A phenylalanine, the only one in the target's sequence, sits in a helix at the binding site, where the first strand of a 69-residue minibinder begins. The target is an ABC transporter from Pseudomonadota, possibly just one domain of it.

Target sequence: MSGGERQRVHIARALAQRPQILLLDEPTNHLDIQHQLTILGLVRALPVTTVIALHDLNQALDCDRVAVMEKGRLVALGAPLEVLTPERLLSTFGVVAHWLTDPSDGAKILRLRSR

Starting binder: PDEYALAVRAYPDTLPGAAEDFLAVLREEASPEYANNPMALMKRVARRMGYRVEDDPPPEIAAVLPPER

The predicted pose of the binder on its target:
Amino acid sequence: MSGGERQRVHIARALAQRPQILLLDEPTNHLDIQHQLTILGLVRALPVTTVIALHDLNQALDCDRVAVMEKGRLVALGAPLEVLTPERLLSTFGVVAHWLTDPSDGAKILRLRSR
Amino acid sequence: PDEYALAVRAYPDTLPGAAEDFLAVLREEASPEYANNPMALMKRVARRMGYRVEDDPPPEIAAVLPPER
């Protein structure tokens, strides 16, 4: 099944010819900030539906849908702004949250604090 | 930790409906078995949808990762 070198060449063309779903588990974990921004920018640019497991909730704001999981249960599902509410962040994640708007471009930002 | 987010970025031009199908299957497959293992849950969902799961990153992503030590 594995054709390592042949597979690497065909993965680049397969994304153009036979795109699939990309699954990422904490892809920015343990990276410096520059690499984090690079990986996130690349994932945004790839022509592939992606599912990303995250604990940095600001990273979810650039996605279309968010599923909040707690103890293996799906507790909420929807658009990021609909799901990542101060009430849910307190009850599920135990953090105090405020939505802020970046005045330079209107982007939404979650400001999180411990209780 | 027992809590995490699964964030979905849709690319409907080549896989229309895949994001919604993933989330529908996710709702069915969620269970305490996956409390601390989001990758296992995501793989289970993708396989249930009929996708082959491969552990190799796309070359575009592999090229920008730091060297492994």

All structures and binding outcomes here are computed predictions, and none comes from an experiment.

That phenylalanine is target F93, and binder E3 rests on it. From there the binder's strand forms backbone hydrogen bonds with target T50 to L54 and D64 to M69, while two binder helices cover nearby nonpolar side chains. Each mutant is compared with the baseline, the best design so far, which at first is the starting binder.

## Arginine at 11

Q: What does Y11R do in the loop after the binder's first strand?

A: It is predicted to be harmless, with no gain. Y11 lies against target P47 and V48 and hydrogen-bonds to T49 through its backbone. Arginine keeps all this, also touches T49, and bonds to the backbone of target R44 and L46. Such polar contacts may only replace bonds to water. The baseline stays.

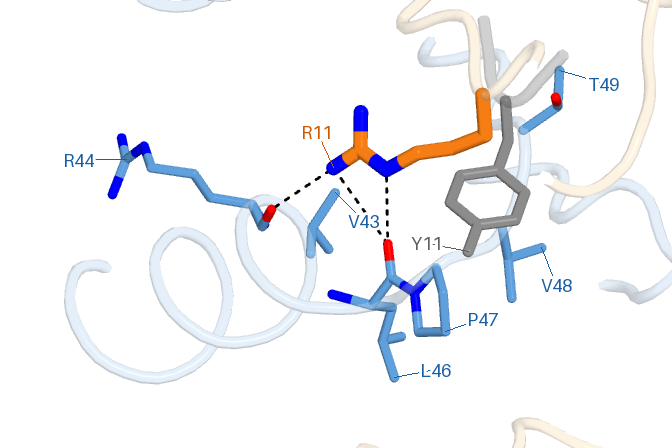
Y11R is shown by target R44 and L46 to T49, with the old side chain gray, the new one orange and the target's residues blue. Throughout, dashed lines are the polar contacts of just the one model drawn; only those that persist from model to model count as bonds in the text.

## Positions 9 and 31

Q: How does R9S+S31T, in the binder's first strand and a later loop, fare?

A: Computed binding holds level, so neither change is kept. Serine loses the arginine's contact with target R44 and its bond to the D62 backbone, but also removes a positive charge from beside R44. These effects may cancel. The backbone bonds from position 9 to target T50 and from 31 to G72 survive.

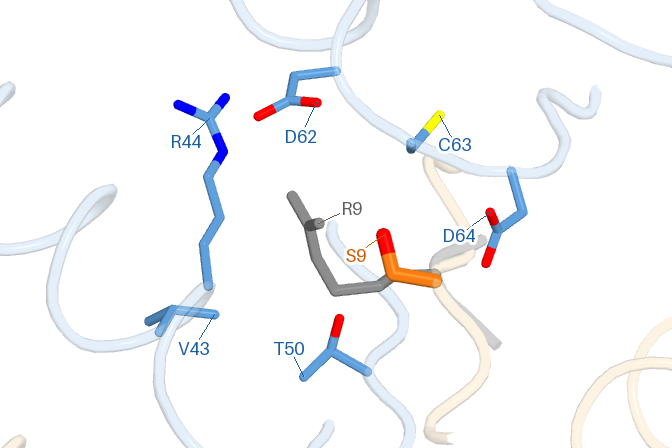
R9S is shown with target R44, T50 and D62.

## Phenylalanine at 26

Q: What follows from L26F in the binder's first helix?

A: By the model, the mutant is about as likely to bind as the baseline, which stays. L26 only grazes target A67, whereas the larger ring reaches M69. Binder L6 meanwhile leaves M69 for V51, so nonpolar contact seems mostly to be redistributed.

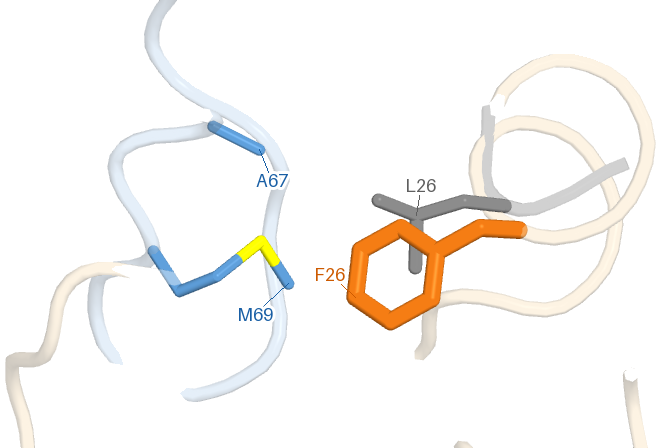
L26F is shown with target A67 and M69.

## Glutamine at 15

Q: How does a binder loop take the polar change L15Q?

A: The change is computed to be neutral and is set aside. Leucine touches target P19 and I21. Glutamine touches P19, V48 and T49, and hydrogen-bonds to T49 and the Q20 backbone. Binder Y11 loses its own bond to T49, so the new bonds may merely offset what is lost.

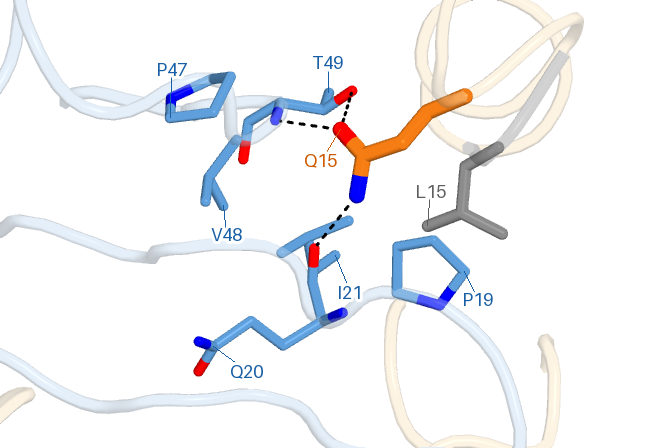
L15Q is shown with target P19 to I21, V48 and T49.

## Glutamate at 11

Q: What happens when Y11E puts a negative charge in the binder's loop?

A: Computed binding goes neither up nor down, and Y11 stays. Like tyrosine and arginine, glutamate lies on target P47 and V48 and keeps the backbone bond to T49. Since either charge is tolerated, this position probably works through its backbone and the carbon portion of its side chain.

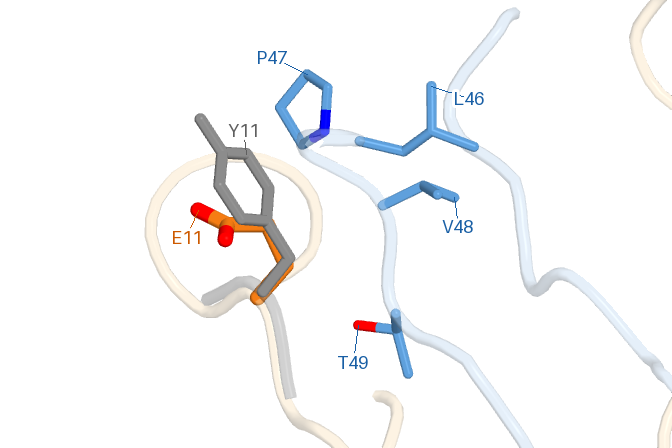
Y11E is shown with target P47, V48 and T49.

## Positions 11 and 51

Q: What is the effect of Y11F+Y51F, which removes two hydroxyls from binder loops?

A: The pair is predicted to be harmless but no help, and is not kept. F11 reproduces the tyrosine's contacts. F51 still touches target I21 and spreads onto A14, L15, A16 and Q20, while binder V64 loses target L42. Neither hydroxyl appears essential.

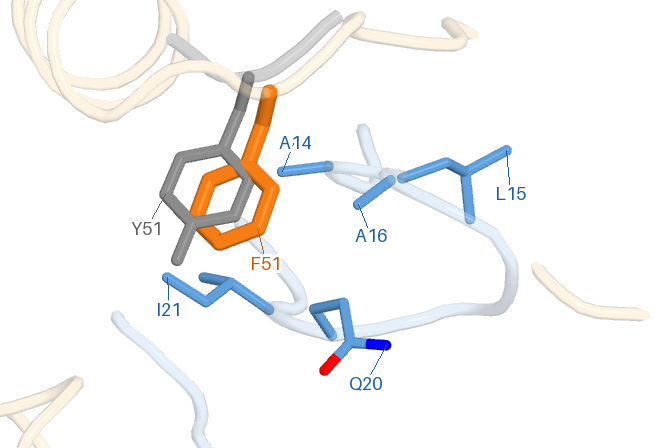
Y51F is shown with target A14 to A16, Q20 and I21.

## Methionine at 10

Q: How does A10M, just past the binder's first strand, affect the complex?

A: It is predicted to destabilize the complex and is dropped. Methionine keeps the alanine's backbone bond to target D64 and also presses against that residue. A long nonpolar chain may shield the aspartate from water without offering it a partner. A new salt bridge between binder E68 and target R8 does not rescue the mutant.

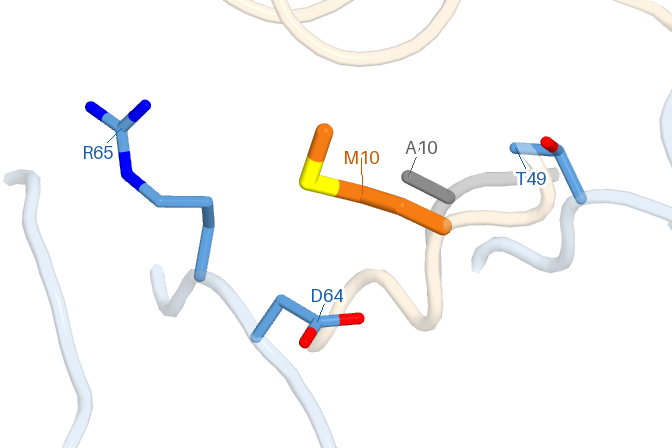
A10M is shown with target T49, D64 and R65.

## Leucine at 64

Q: What comes of V64L in the binder's second strand?

A: Computed binding is essentially unchanged, so valine stays. V64 touches target T38, I39 and L42, and leucine keeps the first two. Both are nonpolar, and the extra carbon apparently finds no additional surface to cover.

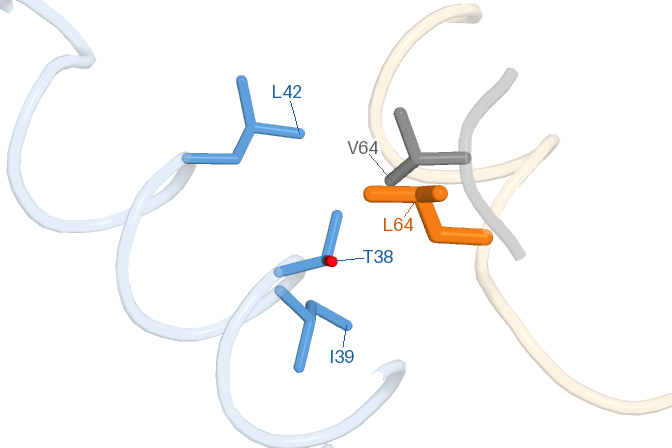
V64L is shown with target T38, I39 and L42.

## Positions 11 and 34

Q: How does Y11F+Y34L, in two binder loops, compare?

A: The model makes it neither more nor less likely to bind, and the baseline stands. F11 again holds target P47, V48 and T49 as tyrosine does. Y34 only brushes target G72 and leucine makes no lasting contact, so there is probably little to lose.

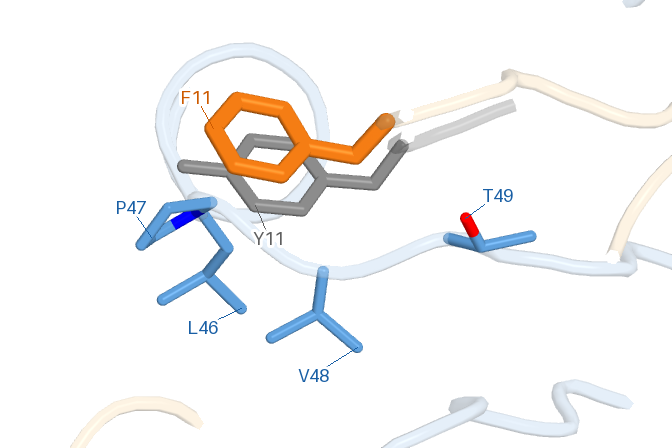
Y11F is shown with target P47, V48 and T49.

## Arginine at 34

Q: What does Y34R do in the loop between the binder's helices?

A: It is computed to be neutral and is not adopted. Arginine gives up the tyrosine's faint touch on target G72 and finds no stable partner. With aromatic, aliphatic and charged residues all tolerated, position 34 seems peripheral.

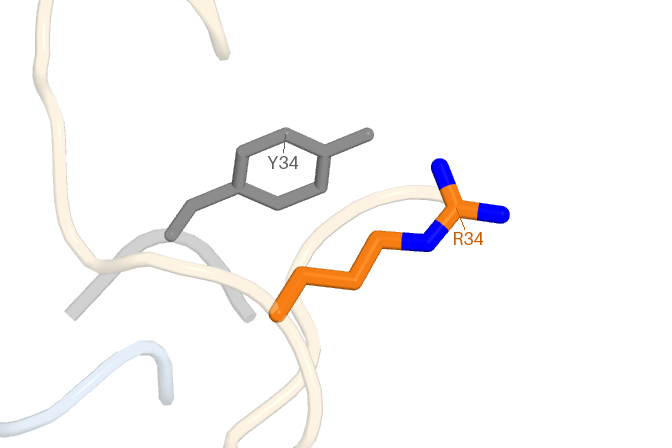
Y34R is shown with the old binder laid onto the new pose and no target residue close enough to draw.

## Positions 3 and 6

Q: What results from E3Q+L6V, both in the binder's first strand?

A: Predicted stability stays about the same, and neither change is carried forward. Q3 remains on target F93 and gains a backbone bond to H55. The shorter V6 loses the leucine's contacts with target A53 and M69 but keeps its backbone bond to A67. The strand's backbone pairing may matter more than these side chains.

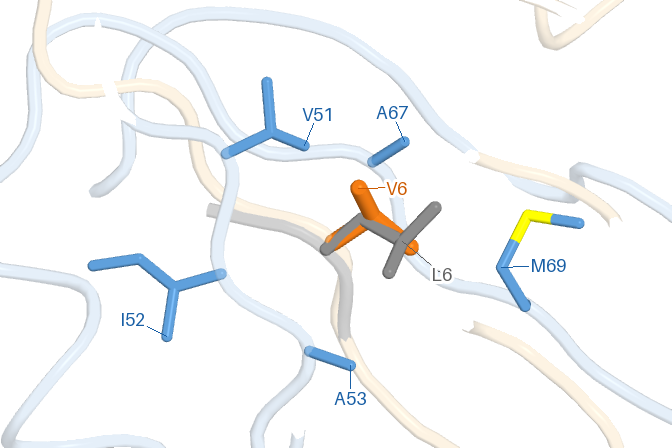
L6V is shown with target A53, A67 and M69.

## Leucine at 30

Q: How does A30L, just after the binder's first helix, fare?

A: It is predicted to be helpful and becomes the baseline. Alanine hardly reaches target M69, G72 and L74, whereas leucine rests on R73, plausibly against the nonpolar part of that residue. The pose also shifts. Binder T14 bonds to the target P47 backbone, A18 meets target I21, and Y51 moves from I21 to Q20. The benefit may come from this resettling as well as the local contact.

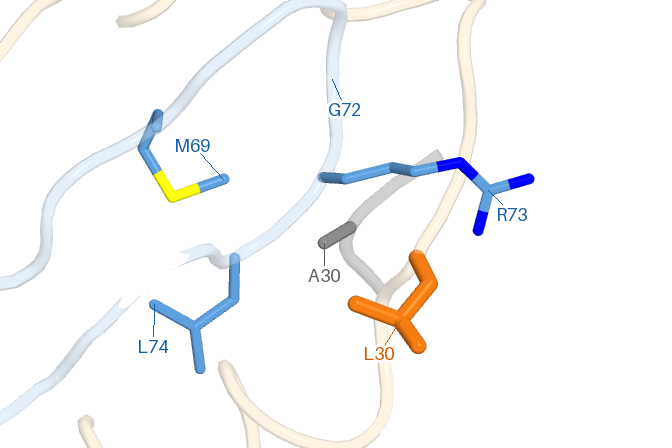
A30L is shown with target M69 and G72 to L74.

## Arginine at 56

Q: What does D56R, a charge reversal in a binder loop, do on top of A30L?

A: Computed binding goes down sharply, and the change is discarded. D56 has no lasting target contact, while arginine hydrogen-bonds to target H10. However, the T14 bond and A18 contact that arrived with A30L vanish, as does the backbone bond from binder S31 to target G72. The reversal may unsettle the wider fit, though the contacts do not fully explain so large a drop.

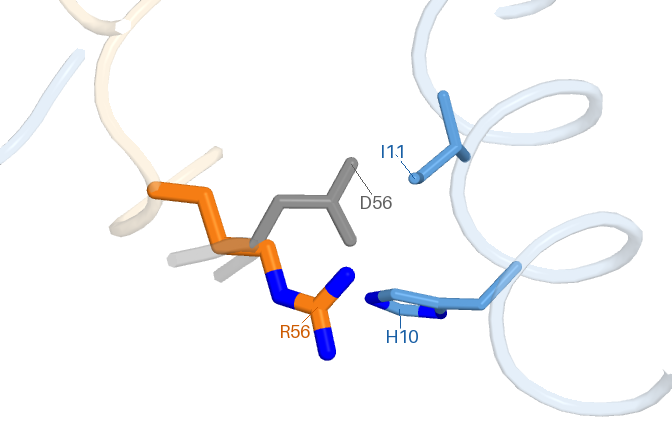
D56R is shown with target H10 and I11, with the old binder laid onto the new pose.

## Positions 30 and 62

Q: What is the result of L30N+A62L, in a binder loop and the second strand?

A: The pair is computed to be unfavorable, so the baseline stays. N30 keeps target R73 and adds contact with L74, including a bond to its backbone. In the baseline, A62 touches target L23 and pairs with its backbone. Leucine loses both interactions, and binder I61 loses target L24. A larger side chain may disrupt this strand pairing, but neither change is tested alone.

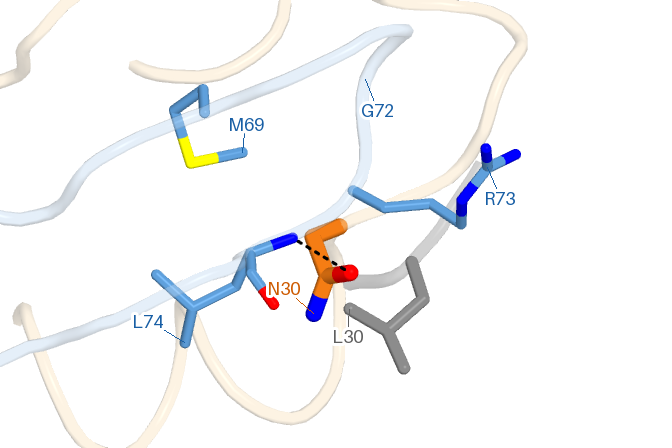
L30N is shown with target R73 and L74.

## Proline at 35

Q: How does the loop before the binder's second helix respond to A35P?

A: By the model, the mutant is far less likely to bind, and it is dropped. Alanine sits against target K71, but proline has no consistent target contact. The pose shifts and binder S31 loses its bond to target G72. Proline restricts the backbone and lacks an amide hydrogen, so it may force this loop into a less suitable shape.

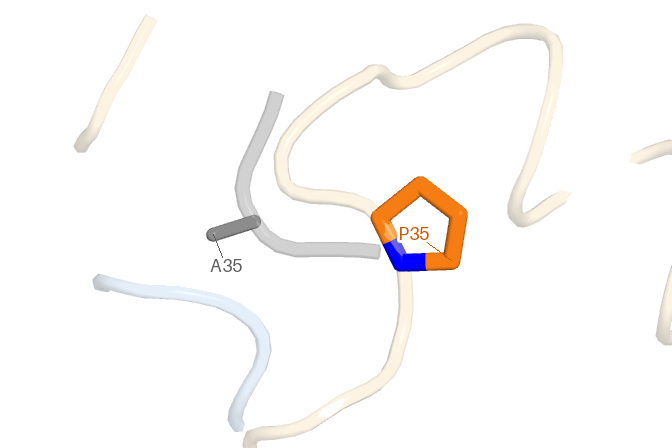
A35P is shown with the old binder laid onto the new pose and no target residue near enough to draw.

## Positions 27 and 60

Q: What does R27I+E60N, in the binder's first helix and a later loop, do?

A: It is predicted to stabilize the complex and becomes the baseline. R27 lies on target L74 and L77, which isoleucine only skims. In the A30L design, E60 touches target D25 and pairs with its backbone. Asparagine keeps both interactions, adds another bond to that backbone, and removes a negative charge from beside the aspartate. This is a plausible source of the gain, but the two changes cannot be separated. The bond from binder S31 to target G72 is lost here too, so it appears dispensable.

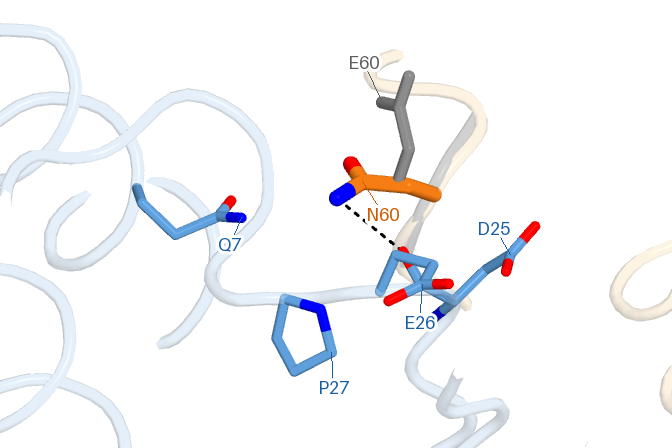
E60N is shown with target Q7 and D25 to P27.

## The resulting design

The best design overall is R27I+A30L+E60N. By the model, it is far more likely to bind than the starting binder, and its interface is predicted with confidence.

Final binder: PDEYALAVRAYPDTLPGAAEDFLAVLIEELSPEYANNPMALMKRVARRMGYRVEDDPPPNIAAVLPPER

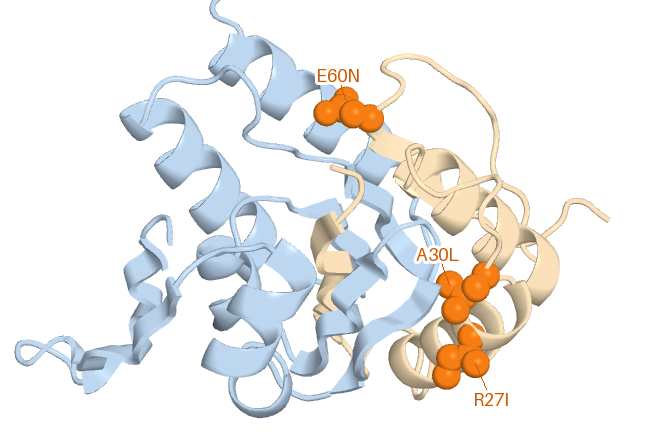
The whole final complex is shown with the target pale blue, the binder pale orange and the side chains that differ from the start as orange spheres.

## What this target wants

The predictions favor a binder that pairs backbone to backbone with the target's strands. Binder positions 2 to 10 do this along target T50 to L54 and D64 to K71. In the final design, N60, A62 and V64 add pairing with target D25, L23, I21 and Q20. Nonpolar side chains accompany these bonds, with binder L6, V8, F22, M39 and M42 covering target L23, V51 and A53, and I61 meeting target H10, I11 and L24.

The model prefers leucine to alanine at binder position 30, near target R73 and L74. It also favors a neutral amide at 60, beside target D25, at least together with isoleucine at 27. Positions 11 and 34 accept varied side chains.

The predictions argue for keeping alanine at 10 and 35, aspartate at 56 and, less certainly, alanine at 62. They disfavor methionine against target D64, proline in the loop beside target K71, and arginine at binder position 56, even though it gains a hydrogen bond.